User: The target is a putative lipoprotein from Segatella baroniae.

Target sequence: MLFKQNIFLLSLFLLATSCGHSHGDGREKVLDGFADAYFNYDFQTAAQFCSPESSKWLRYEASQMTQADVDRLASKGFGAAHSIVDVENLSDSLAQYTLDVNDYYATAALDSVGRVVDHMLFKVSLRRRNNNWEVVLDSPLRPYKPYQNK

Starting nanobody, numbered sequentially along the chain: EVQLQASGGGFVQPGGSLRLSCAASGYDFEGYSLGWFRQAPGKEREFVSAILGYSPSLTYYADSVKGRFTISRDNSKNTVYLQMNSLRAEDTATYYCAPIPGFRFKPTPERYDYWGQGTQVTVSS

Computed backbone of the complex, before any changes:
């Protein structure tokens, strides 16, 4: 009888499934919806994931685009993607994520020429209000440069 | 949800002009980027022109219509217009208006429920 091999394989399978963690109650779904829209310049869709007072910063970002930016985005052929590289839980109702945005089109206002970059980091804050998570923008999102020597 | 209704199509001779309208219902019209698409029989739907939400009014045109077509919007009427000048036989198609998610101007089949009825433009001598 070879019960030992079956028990060992089952134990290894159970151990292999014990990793992984999500940050709960739909917070990262809101973040992902916002980032997919925002970093692809779909500001109307991005607004639906934000606090109402954040809308002015989406309109501000739209106002900074030029016709050259539109022409380059139209020719790009593929969207930006993102991944979560850090999270800080500042309280039960406030979190800040660091995103790595890949294939990001940096506008001429952000980068003096306008170009697609392979990687760019951004910090995005979320707040829970009335049991729902939302993105909060206090300013235009700008590239995050990791802190040096502090 | 947004509902879009295209109108203003008709018959016109080559070199003529026609103005299409796209009336939108729903909230926050100023925030929508809207586009015109067209489909001739037996062909895939193709992008024609776009106008962007959230001022300024940035526009984009397919190469085949650039210099001949002009897109504009009137936010007080929740309407986008396509002024078509110097029409050619190859402009014959059904024209549709639809929301554009984030400067990806390729038609997408999964967005078909936004397309509604189109308006027929026929350019024939």
């Amino acid at each position: 009888m070879l019960f030992k091999q079956n028990i060992f394989l089952l134990s290894l399978f159970l151990l292999a499934t014990s990793c992984g963690h999500s940050h709960g109650d739909g917070r990262e779904k809101v973040l992902d919806g916002f980032a997919d829209a925002y970093f692809n310049y779909d500001f109307q869709t991005a607004a639906q994931f934000c606090s109402p007072e954040s809308s002015k910063w989406l309109r501000y970002e739209a106002s900074q685009m030029t016709q050259a930016d539109v022409d380059r985005l139209a020719s790009k052929g593929f969207g930006a993607a993102h991944s979560i590289v850090d999270v800080e839980n500042l309280s039960d109702s406030l979190a800040q994520y660091t995103l790595d945005v890949n294939d990001y089109y940096a506008t001429a206002a952000l980068d003096s020429v306008g170009r697609v970059v392979d990687h760019m980091l951004f910090k995005v804050s979320l707040r829970r209000r009335n049991n729902n998570w939302e993105v909060v923008l206090d300013s235009p999102l700008r590239p995050y440069k990791p802190y040096q020597n502090k | 949800e947004v509902q879009l209704q295209a109108s203003g199509g008709g018959f016109v001779q080559p070199g003529g002009s026609l103005r299409l309208s796209c009336a939108a219902s729903g909230y926050d019209f100023e925030g929508y980027s809207l586009g015109w698409f067209r489909q001739a029989p037996g062909k895939e739907r193709e992008f024609v022109s776009a106008i962007l939400g959230y001022s300024p009014s940035l526009t984009y045109y397919a190469d085949s219509v650039k210099g001949r077509f002009t897109i504009s919007r009137d936010n007080s009427k929740n309407t986008v217009y396509l002024q078509m000048n110097s029409l050619r036989a190859e402009d014959t198609a059904t024209y549709y208006c639809a929301p554009i998610p984030g400067f990806r101007f390729k038609p997408t089949p999964e967005r078909y429920d936004y397309w509604g009825q189109g308006t027929q433009v026929t350019v024939s001598s």

Advisor: All structures and effects on binding here are computational predictions, not measurements.

User: What does L58Y/F103L do to the nanobody?

Advisor: Predicted binding is much weaker. In the parent, binder L58 in CDR2 lies against target M65, T66, Q67 and V70, while binder F103 in CDR3 meets target V70 and L73. The variant cannot be placed reliably, so its contacts are unknown and neither edit can be singled out.

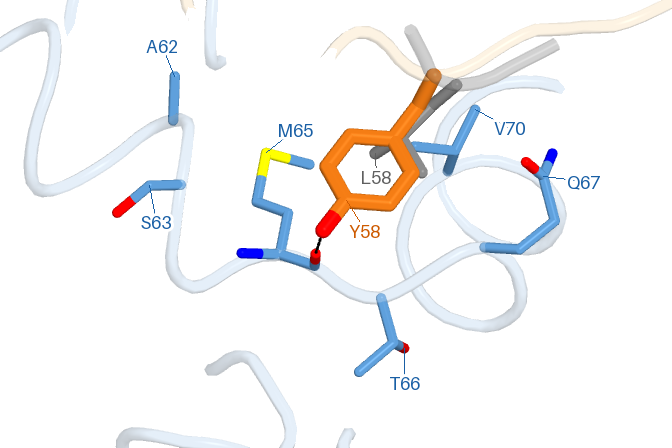
Binder L58Y near target M65, Q67 and V70, with the old side chain gray, the new one orange and target residues blue. In every panel, a dashed line is a polar contact in that particular model; a bond that most other predictions lack is treated as absent in the text.

User: What about Y32G/S33T/Y54W?

Advisor: This is a better predicted binder and becomes the parent. Binder W54 loses the tyrosine's hydrogen bond to target Q44, but keeps target F43, R59 and A62 and adds target L58, so its larger ring may cover more nonpolar surface. Binder G32 trades side-chain contact with target Q44 for a backbone hydrogen bond, and binder Y27 also reaches that glutamine. Binder position 33 makes no lasting contact either way.

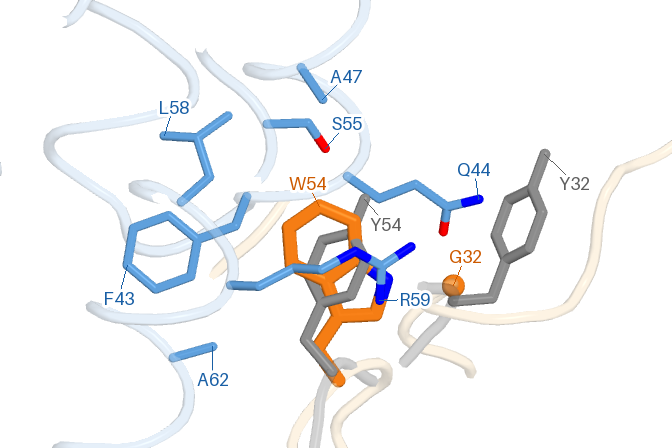
Binder Y54W and Y32G with target F43, Q44, L58, R59 and A62.

User: And S55N/P109A?

Advisor: Predicted binding is improved, and both edits carry forward. Like serine, binder N55 hydrogen-bonds to the backbone of target A62, but the longer amide also rests against that residue and bonds to the backbone of target M65. Binder position 109 stays off the interface. Elsewhere, binder Y60 gains target V70, and binder R104 leaves target N40.

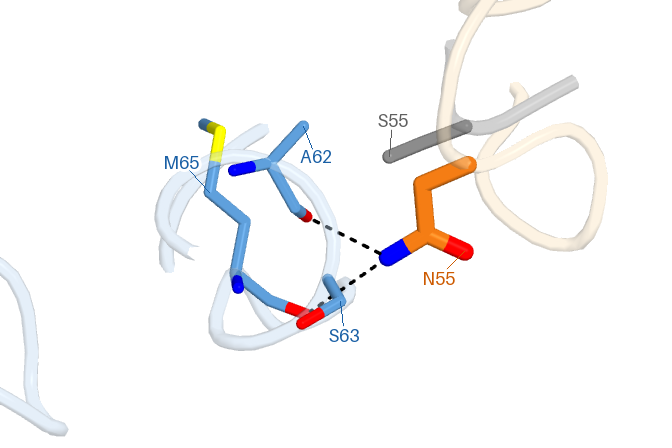
Binder S55N with target A62, S63 and M65.

User: How does L58I/G102L/F103P fare?

Advisor: It is predicted to impair binding severely, and no reliable complex emerges. In the parent, binder L58 and F103 share target M65 and V70, and binder G102 grazes target N40, Y41 and D42. Altered branching, added bulk or proline's backbone restriction could each spoil that fit.

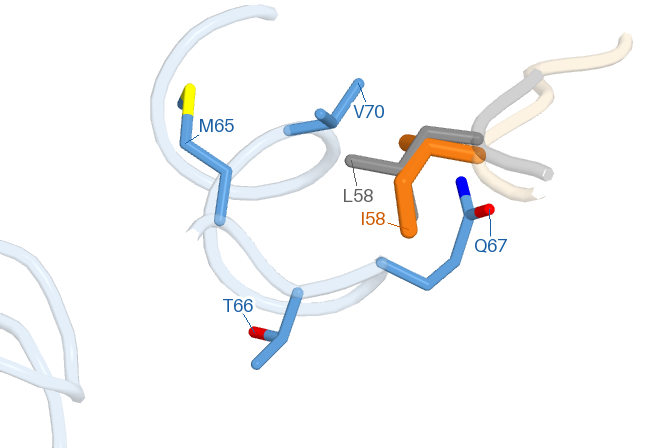
Binder L58I with target M65, T66, Q67 and V70.

User: What happens with W54E/F103L?

Advisor: Predicted binding is greatly reduced. Binder E54 touches target R59 and A62 but gives up target F43 and L58, nonpolar partners that probably suit a carboxylate poorly. Binder L103 keeps target M65, V70 and L73 but loses target Y41. Binder N55 also loses its bond to target A62, although binder R104 regains target N40.

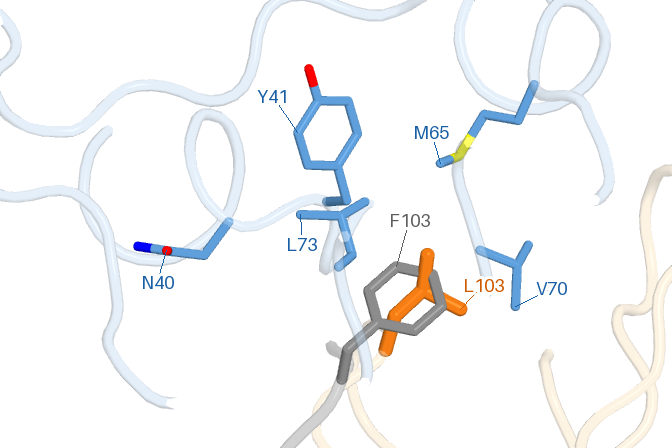
Binder F103L with target Y41, M65, V70 and L73.

User: What about L58R/T59A?

Advisor: It is a far poorer predicted binder. Binder R58 replaces leucine's fit against target M65, T66, Q67 and V70 with a hydrogen bond to the M65 backbone, probably poor compensation for nonpolar contact. Binder A59 no longer makes the backbone hydrogen bond to target Q67. Binder L52 also parts from target V70, and binder N55 loses its bond to target A62.

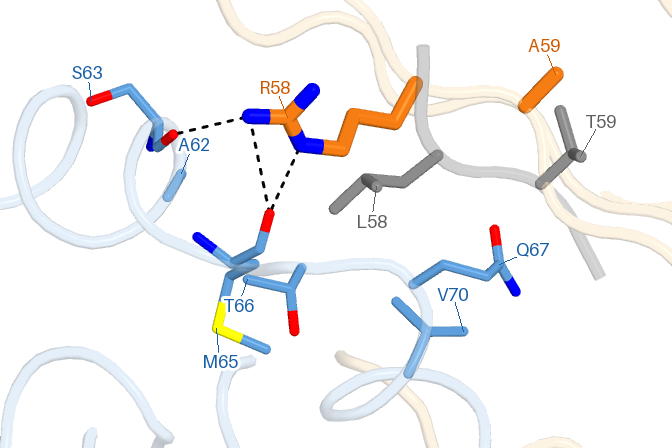
Binder L58R/T59A with target M65, T66, Q67 and V70.

User: And G32Y/R104K?

Advisor: Predicted binding is stronger, making this the parent. Where arginine has no stable partner, binder K104 forms a salt bridge with target D36, leans on target N40 and pairs its backbone with that of target G79. The restored binder Y32 rests on target Q44. The nanobody shifts, with binder F103 exchanging target M65 and V70 for target A74 and a backbone hydrogen bond to target N40. Binder L52 picks up target M65, and binder F105 leaves target A74. The new CDR3 anchoring is a plausible cause, though the lysine is not tested alone.

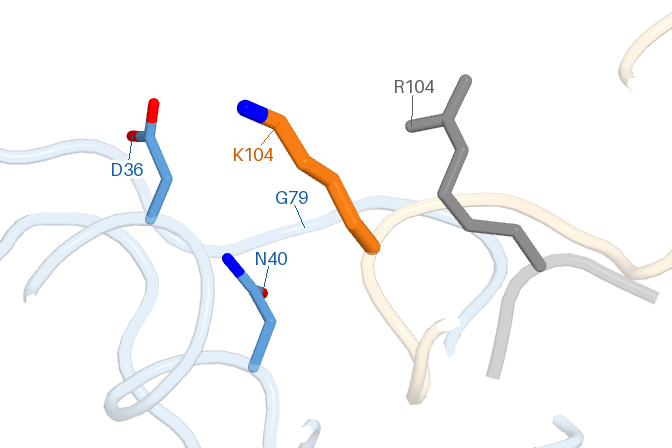
Binder R104K with target D36, N40 and G79, the old binder overlaid on the new pose.

User: What does W54Y/K104R do?

Advisor: Predicted binding is reduced. Binder R104 forms a salt bridge with target D42 in place of lysine's contacts with target D36, N40 and G79, suggesting that positive charge alone is not enough. Binder Y54 keeps target F43 and R59 but not target L58. Binder K106 leaves target G77, while binder F103 regains target V70.

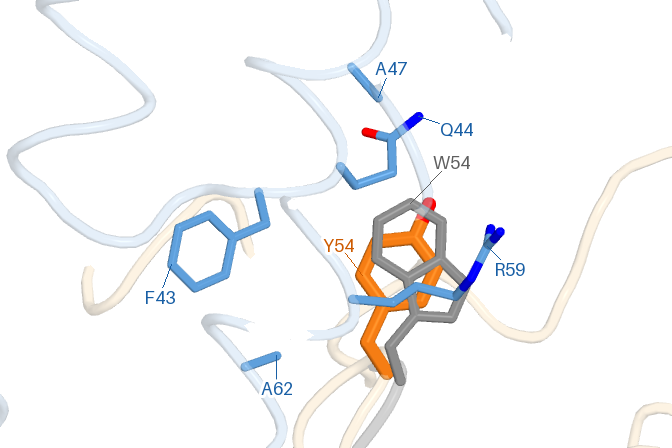
Binder W54Y with target F43, Q44 and R59, the old binder overlaid on the new pose.

User: How about E30Y/T59S?

Advisor: Predicted binding is essentially unchanged, so the parent stays. Binder Y30 hydrogen-bonds to target R59, which glutamate only brushes. Binder S59 keeps the bond to target Q67, understandably, since it comes from the backbone. The pose shifts, and binder W54 gains target Q44 and A62. The contacts do not explain why these additions bring no benefit.

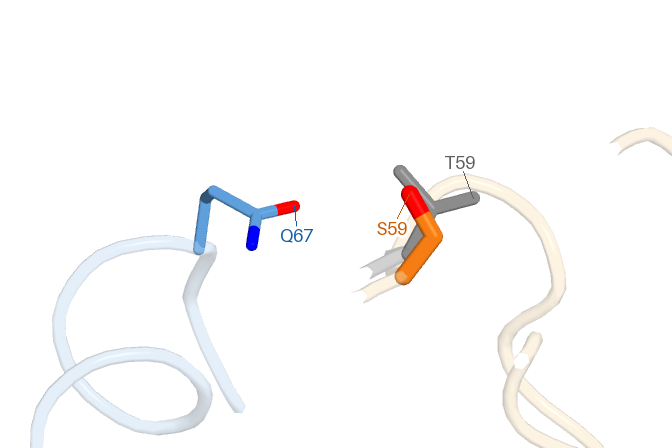
Binder T59S with target Q67.

User: And E30L/N55Y/S57R?

Advisor: Predicted binding is far weaker. Binder Y55 hydrogen-bonds to the target backbone at Y41 instead of A62, and sits against target F43, A62 and M65. Binder L30 and R57 lose faint contacts with target R59 and Q67, respectively. The nanobody moves, and despite some new contacts, binder L52 loses target M65, while binder F103 loses target A74 and its bond to target N40. The bulky tyrosine may force a poorer seating.

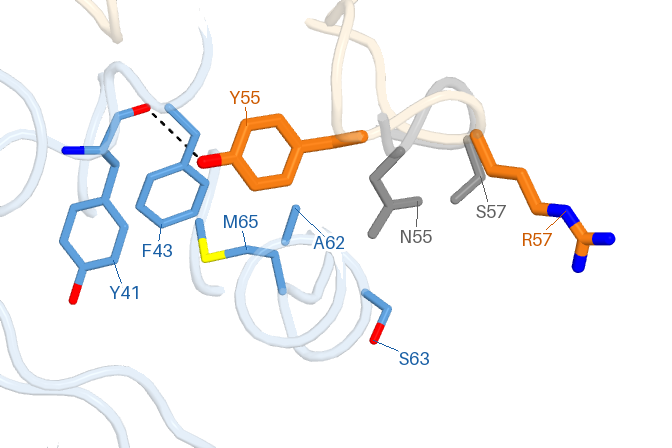
Binder N55Y and S57R with target Y41, F43, A62 and M65.

User: What comes of L52I/W54Y?

Advisor: It is about as good a predicted binder as the parent, which is retained. Binder I52 keeps target V70 but loses target M65, and binder Y54 again loses target L58. A new salt bridge between binder E30 and target R59 may compensate. Since tyrosine is tolerated here, K104R looks the likelier cause of the drop with W54Y/K104R.

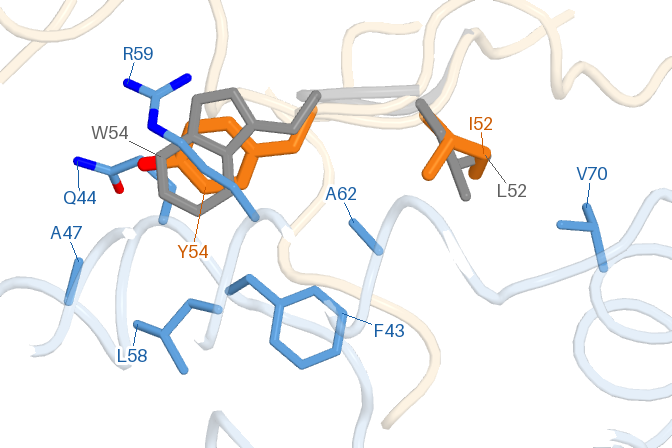
Binder L52I/W54Y with target F43, L58, R59 and V70.

User: What about D28K/G102A?

Advisor: This is predicted to impair binding. Binder K28 loses aspartate's glancing contacts with target Q44 and R59. Binder A102 engages target D42 more closely than glycine, adding a backbone hydrogen bond, and binder F103 and F105 gain nonpolar contacts. However, F103 loses its bond to target N40, and binder K104 loses target D36 and N40, which may outweigh those gains.

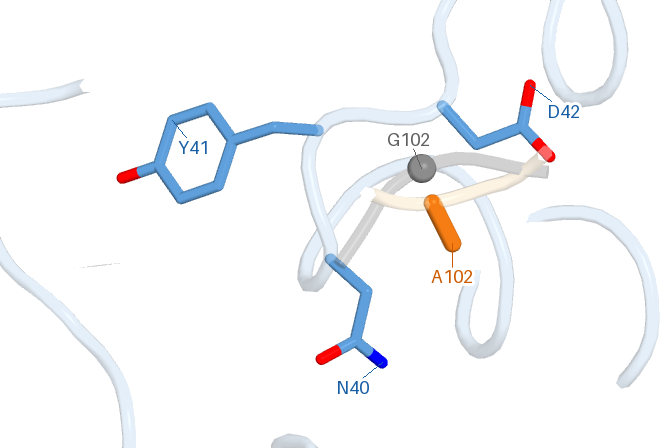
Binder G102A with target N40, Y41 and D42.

User: How does P101E/F103Y fare?

Advisor: Predicted binding is sharply reduced. Binder E101, like proline, only skims target D42, but puts like charges near each other. Binder Y103 keeps target Y41 and L73 and adds target M65, losing target A74 and the backbone bond to target N40. The pose shifts, and binder K104 lets go of target D36 and N40. Either the charge or the added hydroxyl could unseat the loop.

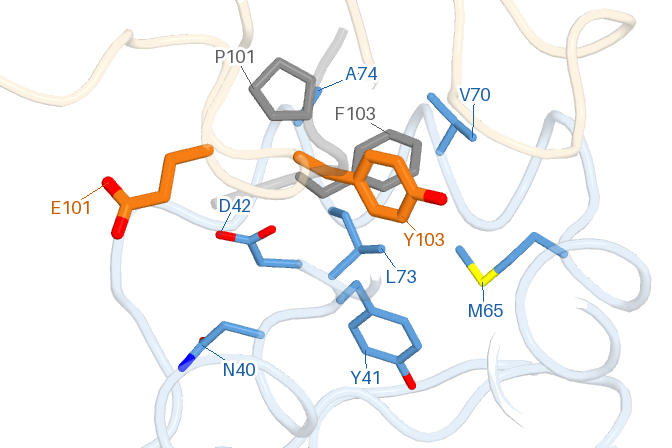
Binder P101E/F103Y with target N40, Y41, D42, L73 and A74.

User: And D28Y/T59S?

Advisor: Predicted binding stays about level, and the parent is kept. Binder Y28 settles against target Q44, which aspartate hardly reaches, and binder S59 preserves the backbone bond to target Q67 despite a shifted pose. Serine again seems an adequate substitute for threonine.

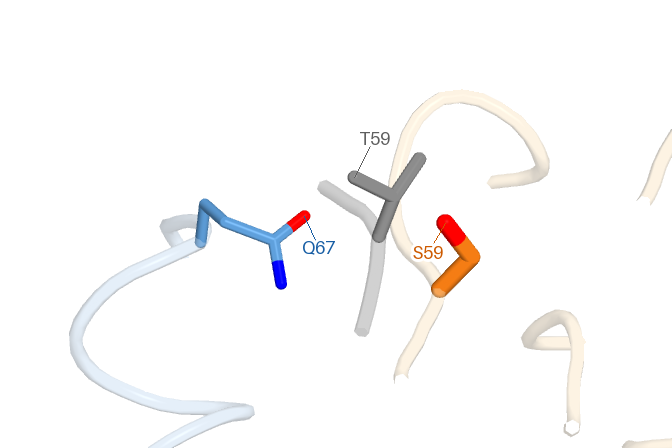
Binder T59S with target Q67.

User: What does G31D/F103V do?

Advisor: It gives a poorer predicted binder. Binder D31 turns a faint contact with target Q44 into a backbone hydrogen bond and adds a salt bridge to target R59. Binder V103, however, retains only target L73, losing target N40, Y41 and A74, and binder K104 loses its bonds to target D36 and G79. Valine is probably too small to replace the ring.

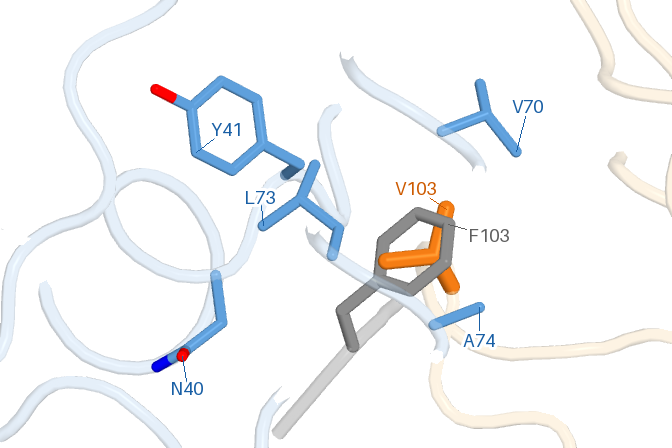
Binder F103V with target N40, Y41, L73 and A74.

User: Which design is best overall, and what does this target want?

Advisor: The best carries S33T/Y54W/S55N/R104K/P109A, and its predicted binding is much stronger than the starting design's, with a confidently modelled interface.

Its sequence: EVQLQASGGGFVQPGGSLRLSCAASGYDFEGYTLGWFRQAPGKEREFVSAILGWNPSLTYYADSVKGRFTISRDNSKNTVYLQMNSLRAEDTATYYCAPIPGFKFKPTAERYDYWGQGTQVTVSS

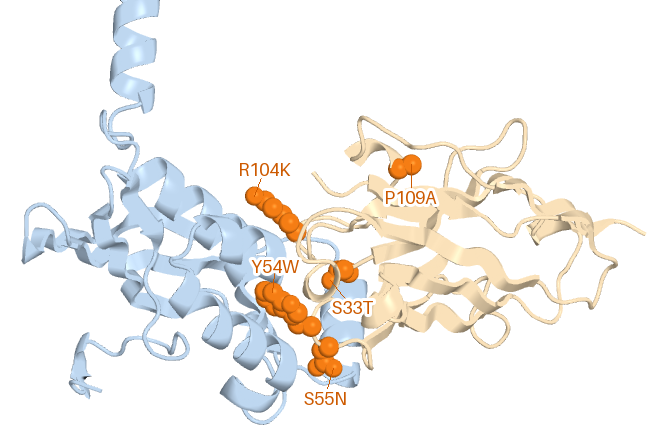
The whole final complex, target pale blue and binder pale orange, with side chains that differ from the start as orange spheres.

The predictions favor a largely nonpolar CDR2 surface supported by backbone hydrogen bonds. Binder position 54 suits an aromatic ring against target F43 and R59, with tryptophan also reaching target L58. Binder L52 and L58 cover target M65 and V70, and framework Y60 meets target V70 and A74. Binder N55 offers a compact amide to the backbone of target A62, while threonine or serine at binder position 59 maintains the bond to target Q67.

In CDR3, they favor binder F103 against target Y41, L73 and A74, beside binder K104 paired with target D36. Every variant replacing binder L58 or F103 is a poorer predicted binder, although each carries other edits too. With the same caveat, the predictions argue against an acid at binder position 54, a bulky ring at binder position 55, and edits that pull the lysine away from target D36. Extra CDR1 contacts with target Q44 or R59 show no consistent benefit.